Side-chain replacements in a nanobody modelled against an excisionase family protein

The surface covered by the nanobody (VHH) consisted mostly of loops and short strands of the target, an excisionase family protein from Enterobacterales. Aromatic and aliphatic side chains lay there among polar and charged ones. All complex structures were predicted, and every effect on binding was inferred from those models rather than measured.

Target sequence: MENVIQLMPSKWVSESVLMQITGLRPGTIKRAREKAWLQGREYLLFSPEGDPKPNSEAMYNREAIDQWIAGQAKKQPGAAERKKA

Starting nanobody sequence: QVQLVESGGGLVQPGGSLRLSCAASGSIADIIITGWYRQAPGKQRELVAHIASDGSTKYADSVKGRFTISRDNAKNTVYLQMNSLKPEDTAVYYCNENRFYFDDETDFPIGQKTSWGQGTQVTVSS

The predicted pose of the binder on its target:
Amino acid sequence: MENVIQLMPSKWVSESVLMQITGLRPGTIKRAREKAWLQGREYLLFSPEGDPKPNSEAMYNREAIDQWIAGQAKKQPGAAERKKA
Amino acid sequence: QVQLVESGGGLVQPGGSLRLSCAASGSIADIIITGWYRQAPGKQRELVAHIASDGSTKYADSVKGRFTISRDNAKNTVYLQMNSLKPEDTAVYYCNENRFYFDDETDFPIGQKTSWGQGTQVTVSS
Repeated sequence: MENVIQLMPSKWVSESVLMQITGLRPGTIKRAREKAWLQGREYLLFSPEGDPKPNSEAMYNREAIDQWIAGQAKKQPGAAERKKA
Repeated sequence: QVQLVESGGGLVQPGGSLRLSCAASGSIADIIITGWYRQAPGKQRELVAHIASDGSTKYADSVKGRFTISRDNAKNTVYLQMNSLKPEDTAVYYCNENRFYFDDETDFPIGQKTSWGQGTQVTVSS
């Protein structure tokens, strides 16, 4: 099969695709990059000059971010008490 | 080393069309973002369009609806189809690629390479 339509999601996606699949908003993504995510793990910055700045555009690791989102759900009040269920 | 070869520029009348090609040679990369930039005399280089490895595209407002960026993975080539050309589109058009490379064992990025083509002239004139 020489051409595959984008039916299988790429592991690394643009911000717009990340927002569509996860529902995260741009402000949440920015704060997560600043406080929770690591460059090289959840995101990679790029620029045409090859020296990206913190506000440069990024590609995002969809799988790592899905795992991070799942971890946030486990931190809800009462989550530890439901572990036996 | 990655080398980018642009082609397809030329002289065209207003309302005409051109298709630019950016053929990449060199090693395979895990993530490739390819963009077309243009620079008119006396102006700063500006983004025209880019396409990411997930197939997503981005366009400058001035070209939306007239230009289409696409990728042919079999030929390792990115195209910019330019329709309804205007004199304001006159510029040198440059292809740019950002490539990322990952360690096979750790799945961690081990390198990034940014490359530019030499540019191709597009002139829209009567």

Residues were numbered sequentially along each chain, without an antibody numbering scheme, and CDR1 to CDR3 denote the nanobody's complementarity-determining loops. Every replacement was made in the nanobody. Each variant was built from and compared with the parent, the best design up to that point, which was initially the starting nanobody.

Variant 1. With p.Ser53Ala and p.Asp54Asn in CDR2 and p.Phe102Leu in CDR3, computed binding went down. In the parent, Ser53 grazed target Ser10, Asp54 lay against target Val13 and hydrogen-bonded to Ser14, and Phe102 rested on target Trp12 and Leu44. The variant could not be placed reliably. Losing either the charge or the aromatic ring might have mattered, but the effects were not separable.

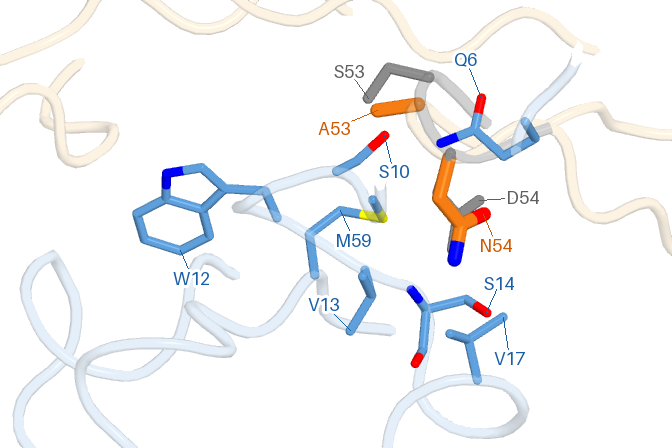
p.Asp54Asn and p.Ser53Ala overlaid on the parent pose near target Ser10, Val13 and Ser14, with old side chains gray, new ones orange and target residues blue. Throughout, dashed lines are the polar contacts of just the one model drawn; a bond that most other predictions lack is treated as absent in the text.

Variant 2. The CDR3 replacement p.Phe100Val gave a predicted loss. Phe100 had covered target Leu44 and Phe46, and the valine variant had no dependable binding pose. A short, branched side chain probably could not span this hydrophobic patch as the ring had.

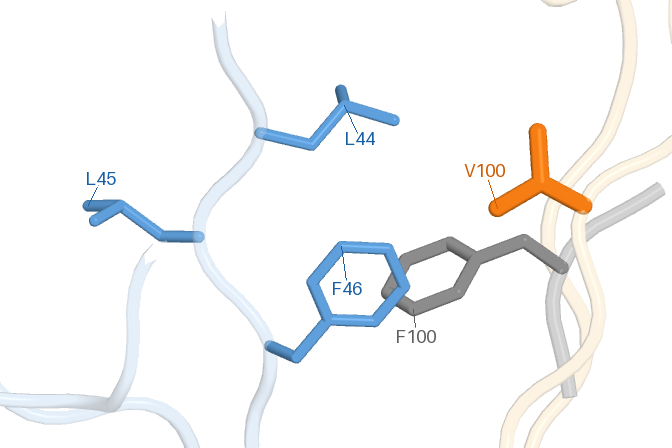
p.Phe100Val beside target Leu44, Leu45 and Phe46.

Variant 3. The modelled interface deteriorated with p.Asp54Thr and p.Lys58Tyr, both in CDR2. The pair removed the carboxylate from the position that bonded to target Ser14, along with the positive charge that formed a salt bridge to target Glu57. Either loss could have contributed, and the model was too uncertain to show new contacts.

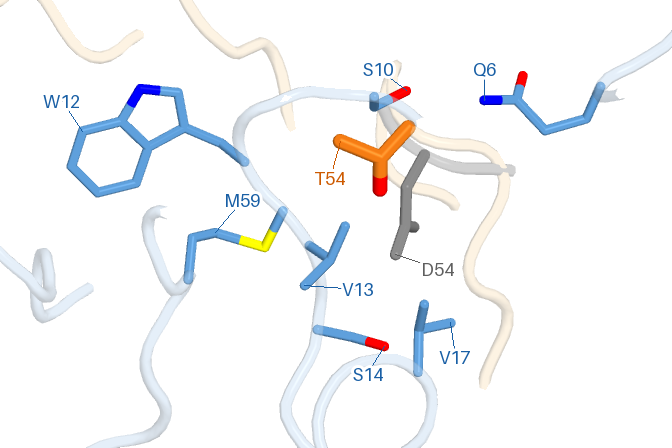
p.Asp54Thr overlaid on the parent pose near target Val13, Ser14 and Val17.

Variant 4. Combining p.Ser56Tyr in CDR2 with p.Pro109Asn in CDR3 lowered computed binding. Ser56 had hydrogen-bonded to target Ser14, while Pro109 had sat against target Gly40 and Leu44. No trustworthy complex emerged. Crowding by tyrosine and a polar amide beside the target's leucine were both possible causes.

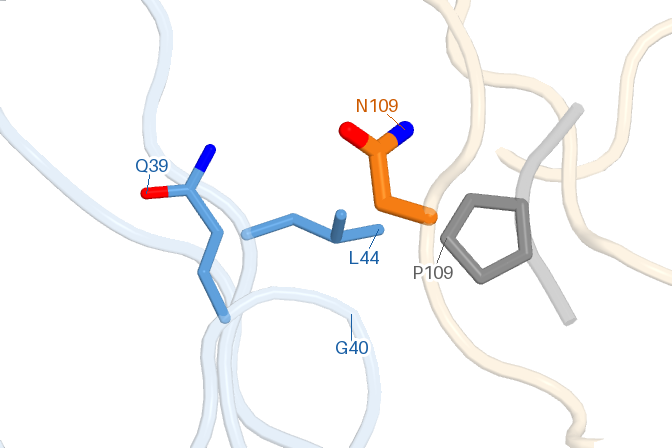
p.Pro109Asn overlaid on the parent pose near target Gln39, Gly40 and Leu44.

Variant 5. A predicted loss followed p.Ile33Asp in CDR1. The isoleucine had made nonpolar contact with target Phe46 and Met59, and the variant's position on the target was unresolved. Burying a carboxylate against such side chains strips away its water without supplying a polar partner, which probably accounted for the result.

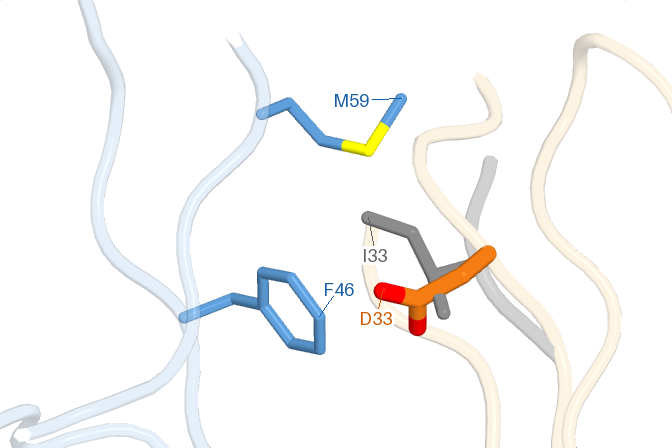
p.Ile33Asp overlaid on the parent pose beside target Phe46 and Met59.

Variant 6. Computed binding fell with the CDR3 pair p.Phe100Tyr and p.Asp107Thr. The first added a hydroxyl to the ring that had faced target Leu44 and Phe46, and the second removed the charge paired with target Lys11. With the pose uncertain and both changes present, the tolerance for tyrosine itself remained unknown.

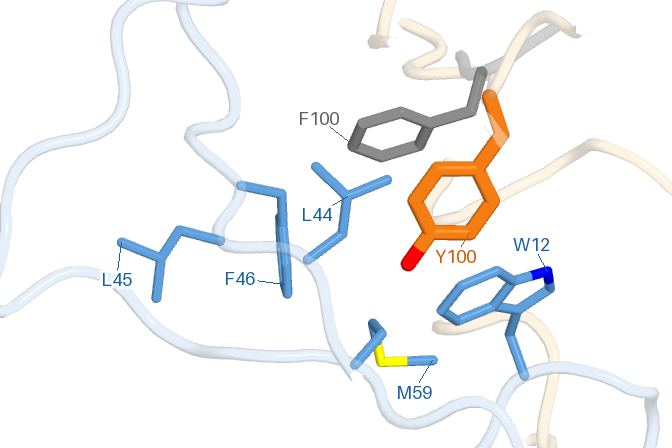
p.Phe100Tyr among target Trp12, Leu44, Phe46 and Met59.

Variant 7. With p.Ser56Gly in CDR2, computed binding was essentially unchanged. The serine's hydrogen bond to target Ser14 disappeared, and glycine only brushed target Ser14, Ser16 and Val17. Elsewhere, nanobody Asp54 gained contact with target Val17, while nanobody Pro109 lost contact with target Gly40. The serine's bond therefore appeared dispensable. The starting nanobody remained the parent.

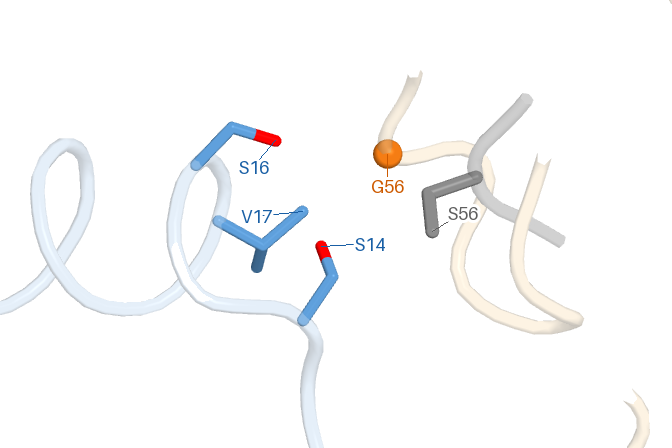
p.Ser56Gly near target Ser14, Ser16 and Val17.

Variant 8. The replacements p.Asp54Ser in CDR2 and p.Asp107Gln in CDR3 brought a predicted loss. They neutralized both the aspartate bonded to target Ser14 and the one paired with target Lys11, and no reliable pose was found. Neutral polar groups may have been weaker partners than carboxylates, although neither site was tested alone.

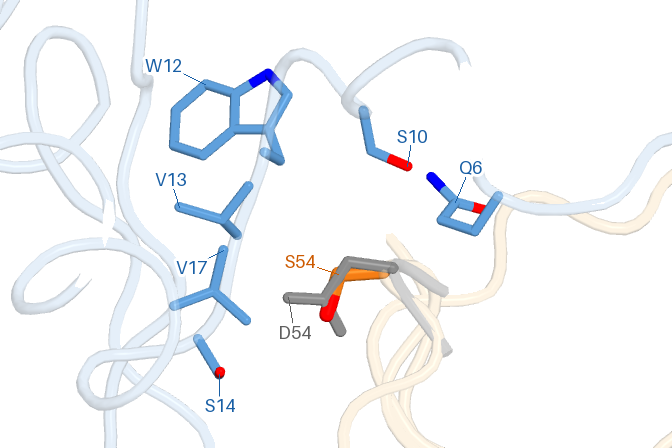
p.Asp54Ser overlaid on the parent pose near target Val13, Ser14 and Val17.

Variant 9. With p.His50Tyr and p.Ser56Ala in CDR2, computed binding went up. His50 had touched target Phe46; the longer tyrosine kept that contact and also reached target Glu57, forming a hydrogen bond. Ala56 gave up the bond to target Ser14 and made only glancing contacts, much as glycine had. This suggested that tyrosine was the likelier contributor, though it was not isolated. Both replacements were carried into the new parent.

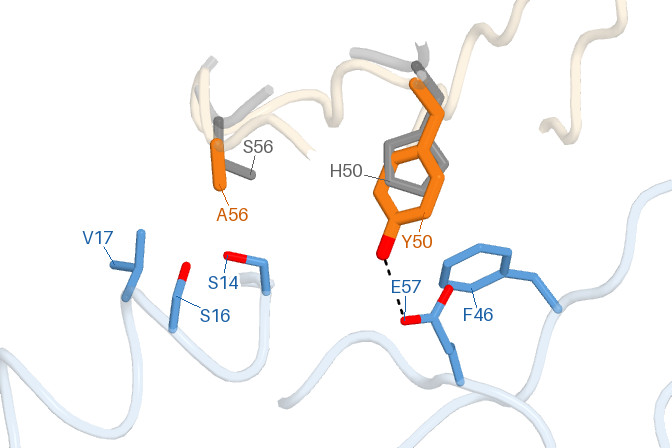
p.His50Tyr and p.Ser56Ala with target Ser14, Ser16, Val17, Phe46 and Glu57.

Variant 10. Introducing p.Ala56Val in CDR2 and p.Asn98Leu in CDR3 made the modelled interface deteriorate. Valine pressed more closely on target Ser14 than alanine had. Leucine retained the asparagine's contact with target Phe46 but could not reproduce its hydrogen bond to the Ser47 backbone. Nanobody Ile33 also lost contact with target Met59, Thr114 lost contact with target Gly50, and Trp116 lost its bond to the target Pro48 backbone. These losses may have outweighed the added packing, and the parent was retained.

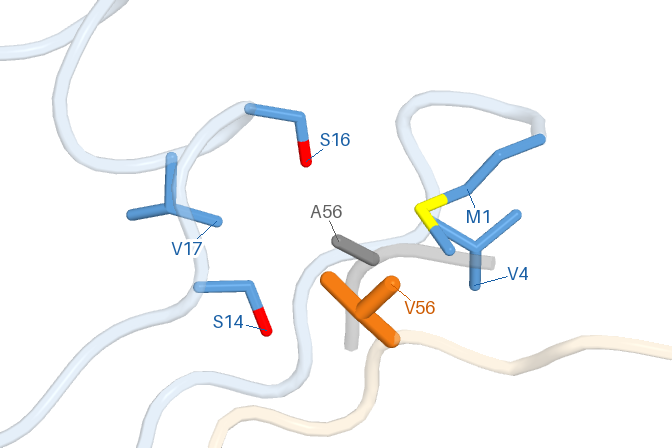
p.Ala56Val near target Ser14, Ser16 and Val17.

Variant 11. Together, p.Tyr50Ser in CDR2 and p.Phe100Gln and p.Phe102Val in CDR3 caused a large predicted loss. In the parent, Tyr50 met target Phe46 and Glu57, Phe100 met target Leu44 and Phe46, and Phe102 met target Trp12 and Leu44. The variant lacked a credible pose, plausibly because smaller or more polar side chains left much of this hydrophobic surface uncovered.

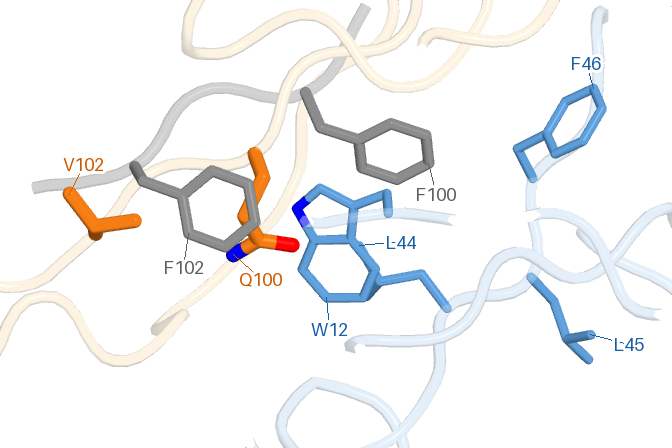
p.Phe100Gln and p.Phe102Val beside target Trp12, Leu44 and Phe46.

Variant 12. Computed binding dropped sharply with p.Ala52Asp and p.Ala56Lys in CDR2 and p.Pro109Tyr in CDR3. Charges replaced the alanine against target Met59 and the alanine near target Ser14, while a bulky ring replaced the proline against target Gly40 and Leu44. The complex could not be modelled with confidence, and charge burial could not be distinguished from crowding as a cause.

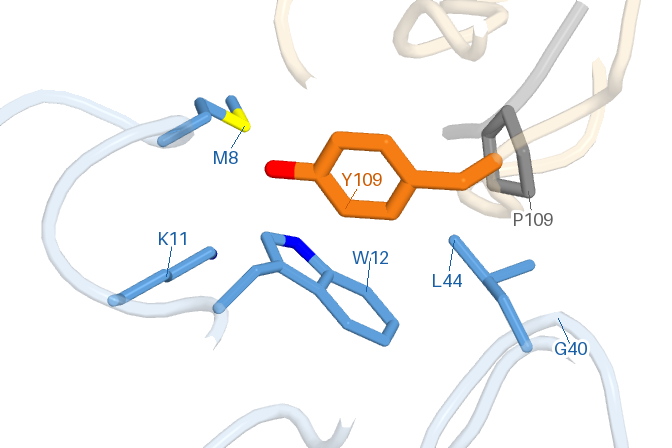
p.Pro109Tyr near target Lys11, Trp12, Gly40 and Leu44.

Variant 13. The combination of p.Ala56Val in CDR2 with p.Asn98Leu and p.Pro109Ala in CDR3 produced a large predicted gain. Val56 and Leu98 contacted target Ser14 and Phe46 as in variant 10, so the alanine was the only difference between the two outcomes. Proline, which had lain on target Gly40 and Leu44, has no backbone NH to donate. Ala109 made a backbone-to-backbone hydrogen bond with target Gly40 and nestled against Gly40 and Trp12, suggesting that the freed NH helped seat the loop. Nanobody Ser53 gained hydrogen bonds to target Ser10 and the Trp12 backbone. In CDR1, Ile32 took over contact with target Met59 from Ile31 and Ile33, and Ile31 also left target Trp12. All three replacements passed into the new parent.

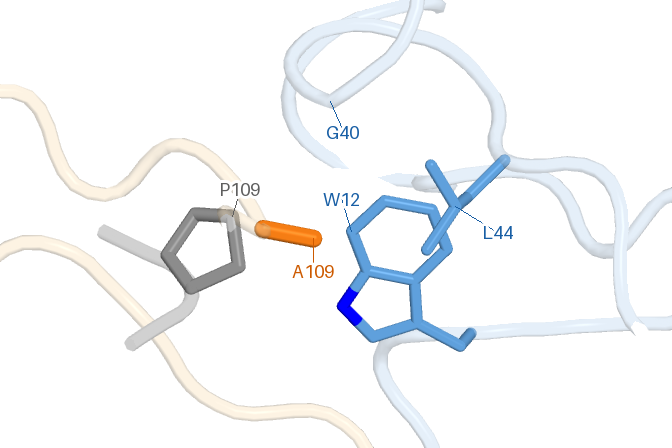
p.Pro109Ala beside target Trp12, Gly40 and Leu44.

Variant 14. With p.Asp54Thr in CDR2 and p.Gln112Asn and p.Thr114Lys in CDR3, the modelled interface deteriorated severely. Besides the Asp54 bonds to target Ser14, the parent had Gln112 bonded to the backbone of target Leu45 and Ser47, and Thr114 to that of target Pro48. The variant yielded no dependable pose. Bonds to backbone atoms demand precise reach, so shortening the amide or substituting a long lysine may have compounded the change at position 54.

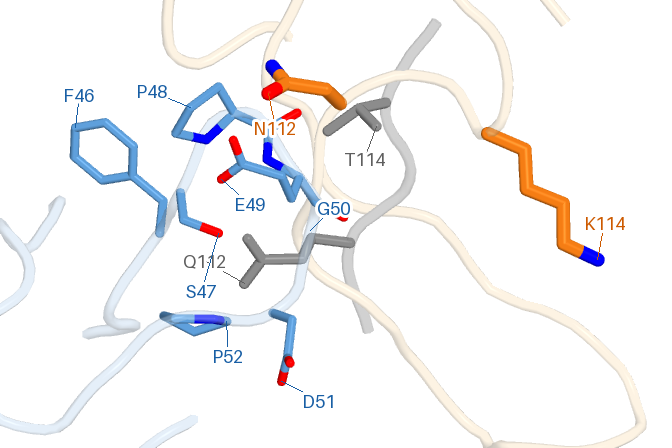
p.Gln112Asn and p.Thr114Lys overlaid on the parent pose along target Phe46 to Pro52.

Variant 15. A large predicted loss came from p.Leu98Phe in CDR3. Leucine had rested on target Phe46, as asparagine had before it, but the phenylalanine variant could not be positioned reliably. Because the earlier residues were similar in size but differed in polarity, the likeliest explanation was a lack of room for the ring.

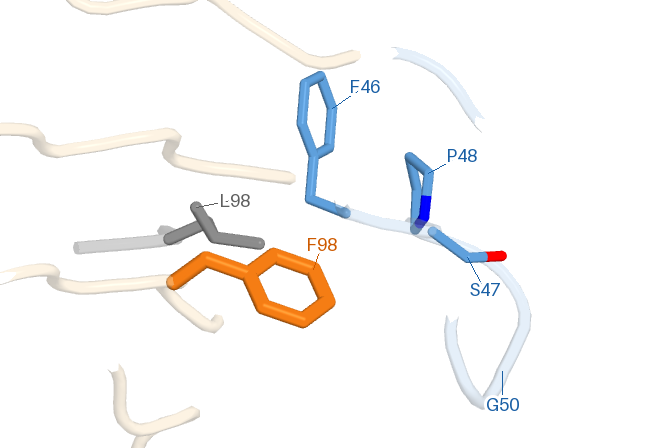
p.Leu98Phe beside target Phe46, Ser47 and Pro48.

Variant 16. Computed binding went down with p.Ile32Met in CDR1, p.Gly55Ala in CDR2 and p.Phe108Met in CDR3. Met32 kept the contacts with target Trp12 and Met59, position 55 had no persistent target contact before or after, and Met108 added target Leu38 to the existing contacts with Gly40 and Arg41. Nanobody Ala52, Asp54 and Phe102 also gained packing. However, nanobody Phe100 lost contact with target Trp12 and Met59, and Asn96 lost its bond to the target Pro48 backbone. These indirect losses may have mattered more, but could not be traced to one replacement.

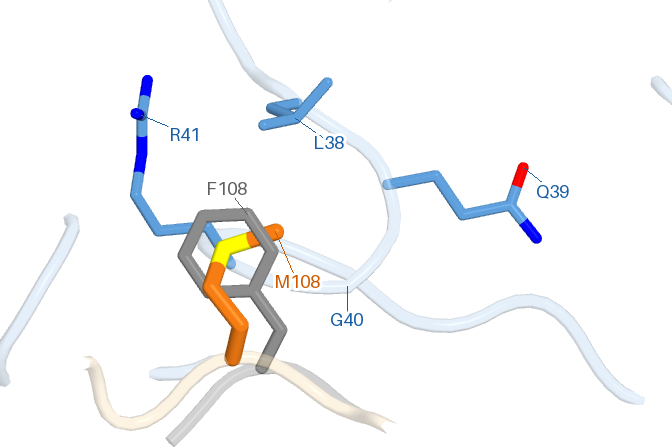
p.Phe108Met near target Leu38, Gly40 and Arg41.

Variant 17. The modelled interface improved with p.Asn96Leu in CDR3. Asparagine had both touched target Pro48 and hydrogen-bonded to its backbone, whereas leucine kept only the packing. Nanobody Tyr50 newly contacted target Pro48, framework Tyr37 bonded to target Glu49, and Thr114 bonded to the Glu49 backbone. A nonpolar neighbor probably suited the proline ring and let the target loop settle against other polar partners. This variant became the parent.

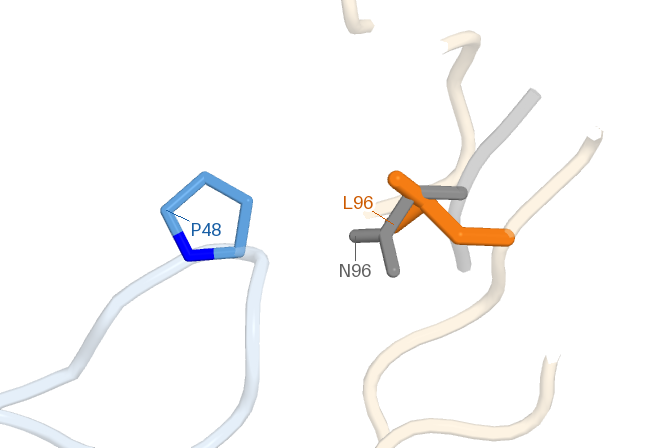
p.Asn96Leu beside target Pro48.

Variant 18. With p.Ala109Val in CDR3, computed binding declined. Valine preserved the alanine's contacts with target Trp12 and Gly40, including the backbone hydrogen bond, and added contact with target Leu44. The contacts therefore did not explain the loss, although a branched side chain might have strained the loop. The parent was retained.

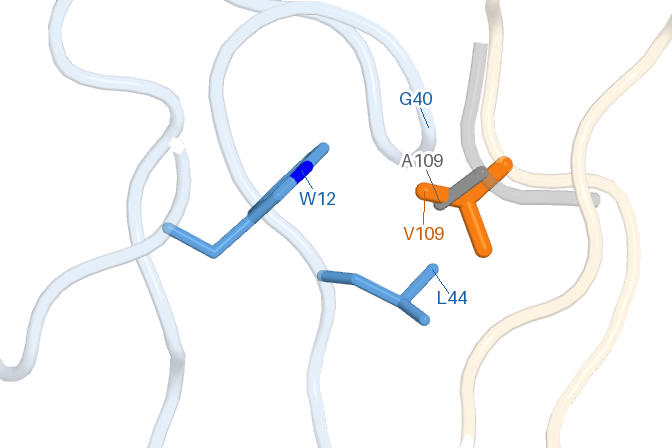
p.Ala109Val beside target Trp12, Gly40 and Leu44.

The best design overall was variant 17, which differed from the start by p.His50Tyr, p.Ser56Val, p.Asn96Leu, p.Asn98Leu and p.Pro109Ala. It showed a large predicted gain over the starting nanobody, with moderate confidence in the modelled interface.

Final nanobody sequence: QVQLVESGGGLVQPGGSLRLSCAASGSIADIIITGWYRQAPGKQRELVAYIASDGVTKYADSVKGRFTISRDNAKNTVYLQMNSLKPEDTAVYYCLELRFYFDDETDFAIGQKTSWGQGTQVTVSS

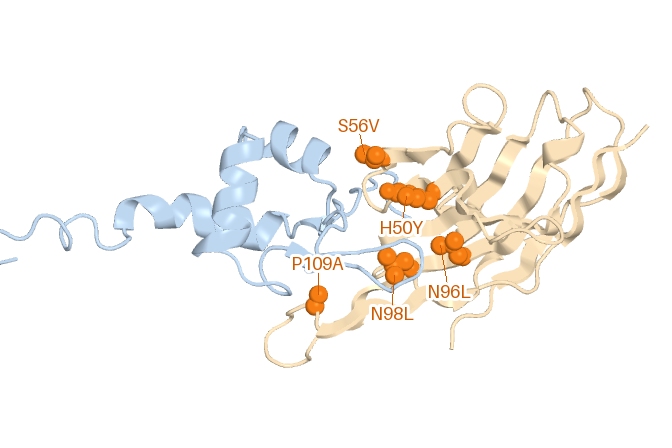
The whole final complex, with the target pale blue, the nanobody pale orange and side chains that differ from the start as orange spheres.

Overall, the predictions favored hydrophobic cover for target Trp12, Leu44, Phe46, Pro48 and Met59. In the nanobody, this came from phenylalanine at 100 and 102, isoleucine at 32 and 33, and leucine at 96 and 98. Tyrosine at 50 joined them, ending on target Pro48 without its earlier bond to Glu57. At 109 the models preferred alanine, a small residue whose backbone could bond to target Gly40, next to Phe108 on target Gly40 and Arg41.

Around this core, the favored design kept nanobody Asp54 on target Ser14, Lys58 on target Glu57 and Asp107 on target Lys11. Nanobody Gln112 and Thr114 bonded to the target backbone between Leu45 and Gly50, while Ser53 and Tyr37 bonded to target Ser10 and Glu49, respectively. Support for these polar residues was less direct, since none was replaced alone. Position 56 needed no hydrogen bond and held no steady contact in the final model.

The predictions most clearly disfavored aspartate at nanobody position 33, shrinking Phe100 to valine, phenylalanine at 98, and proline or valine in place of Ala109. They favored side chains sized to the available space, with added contacts alone being no guarantee of a predicted gain.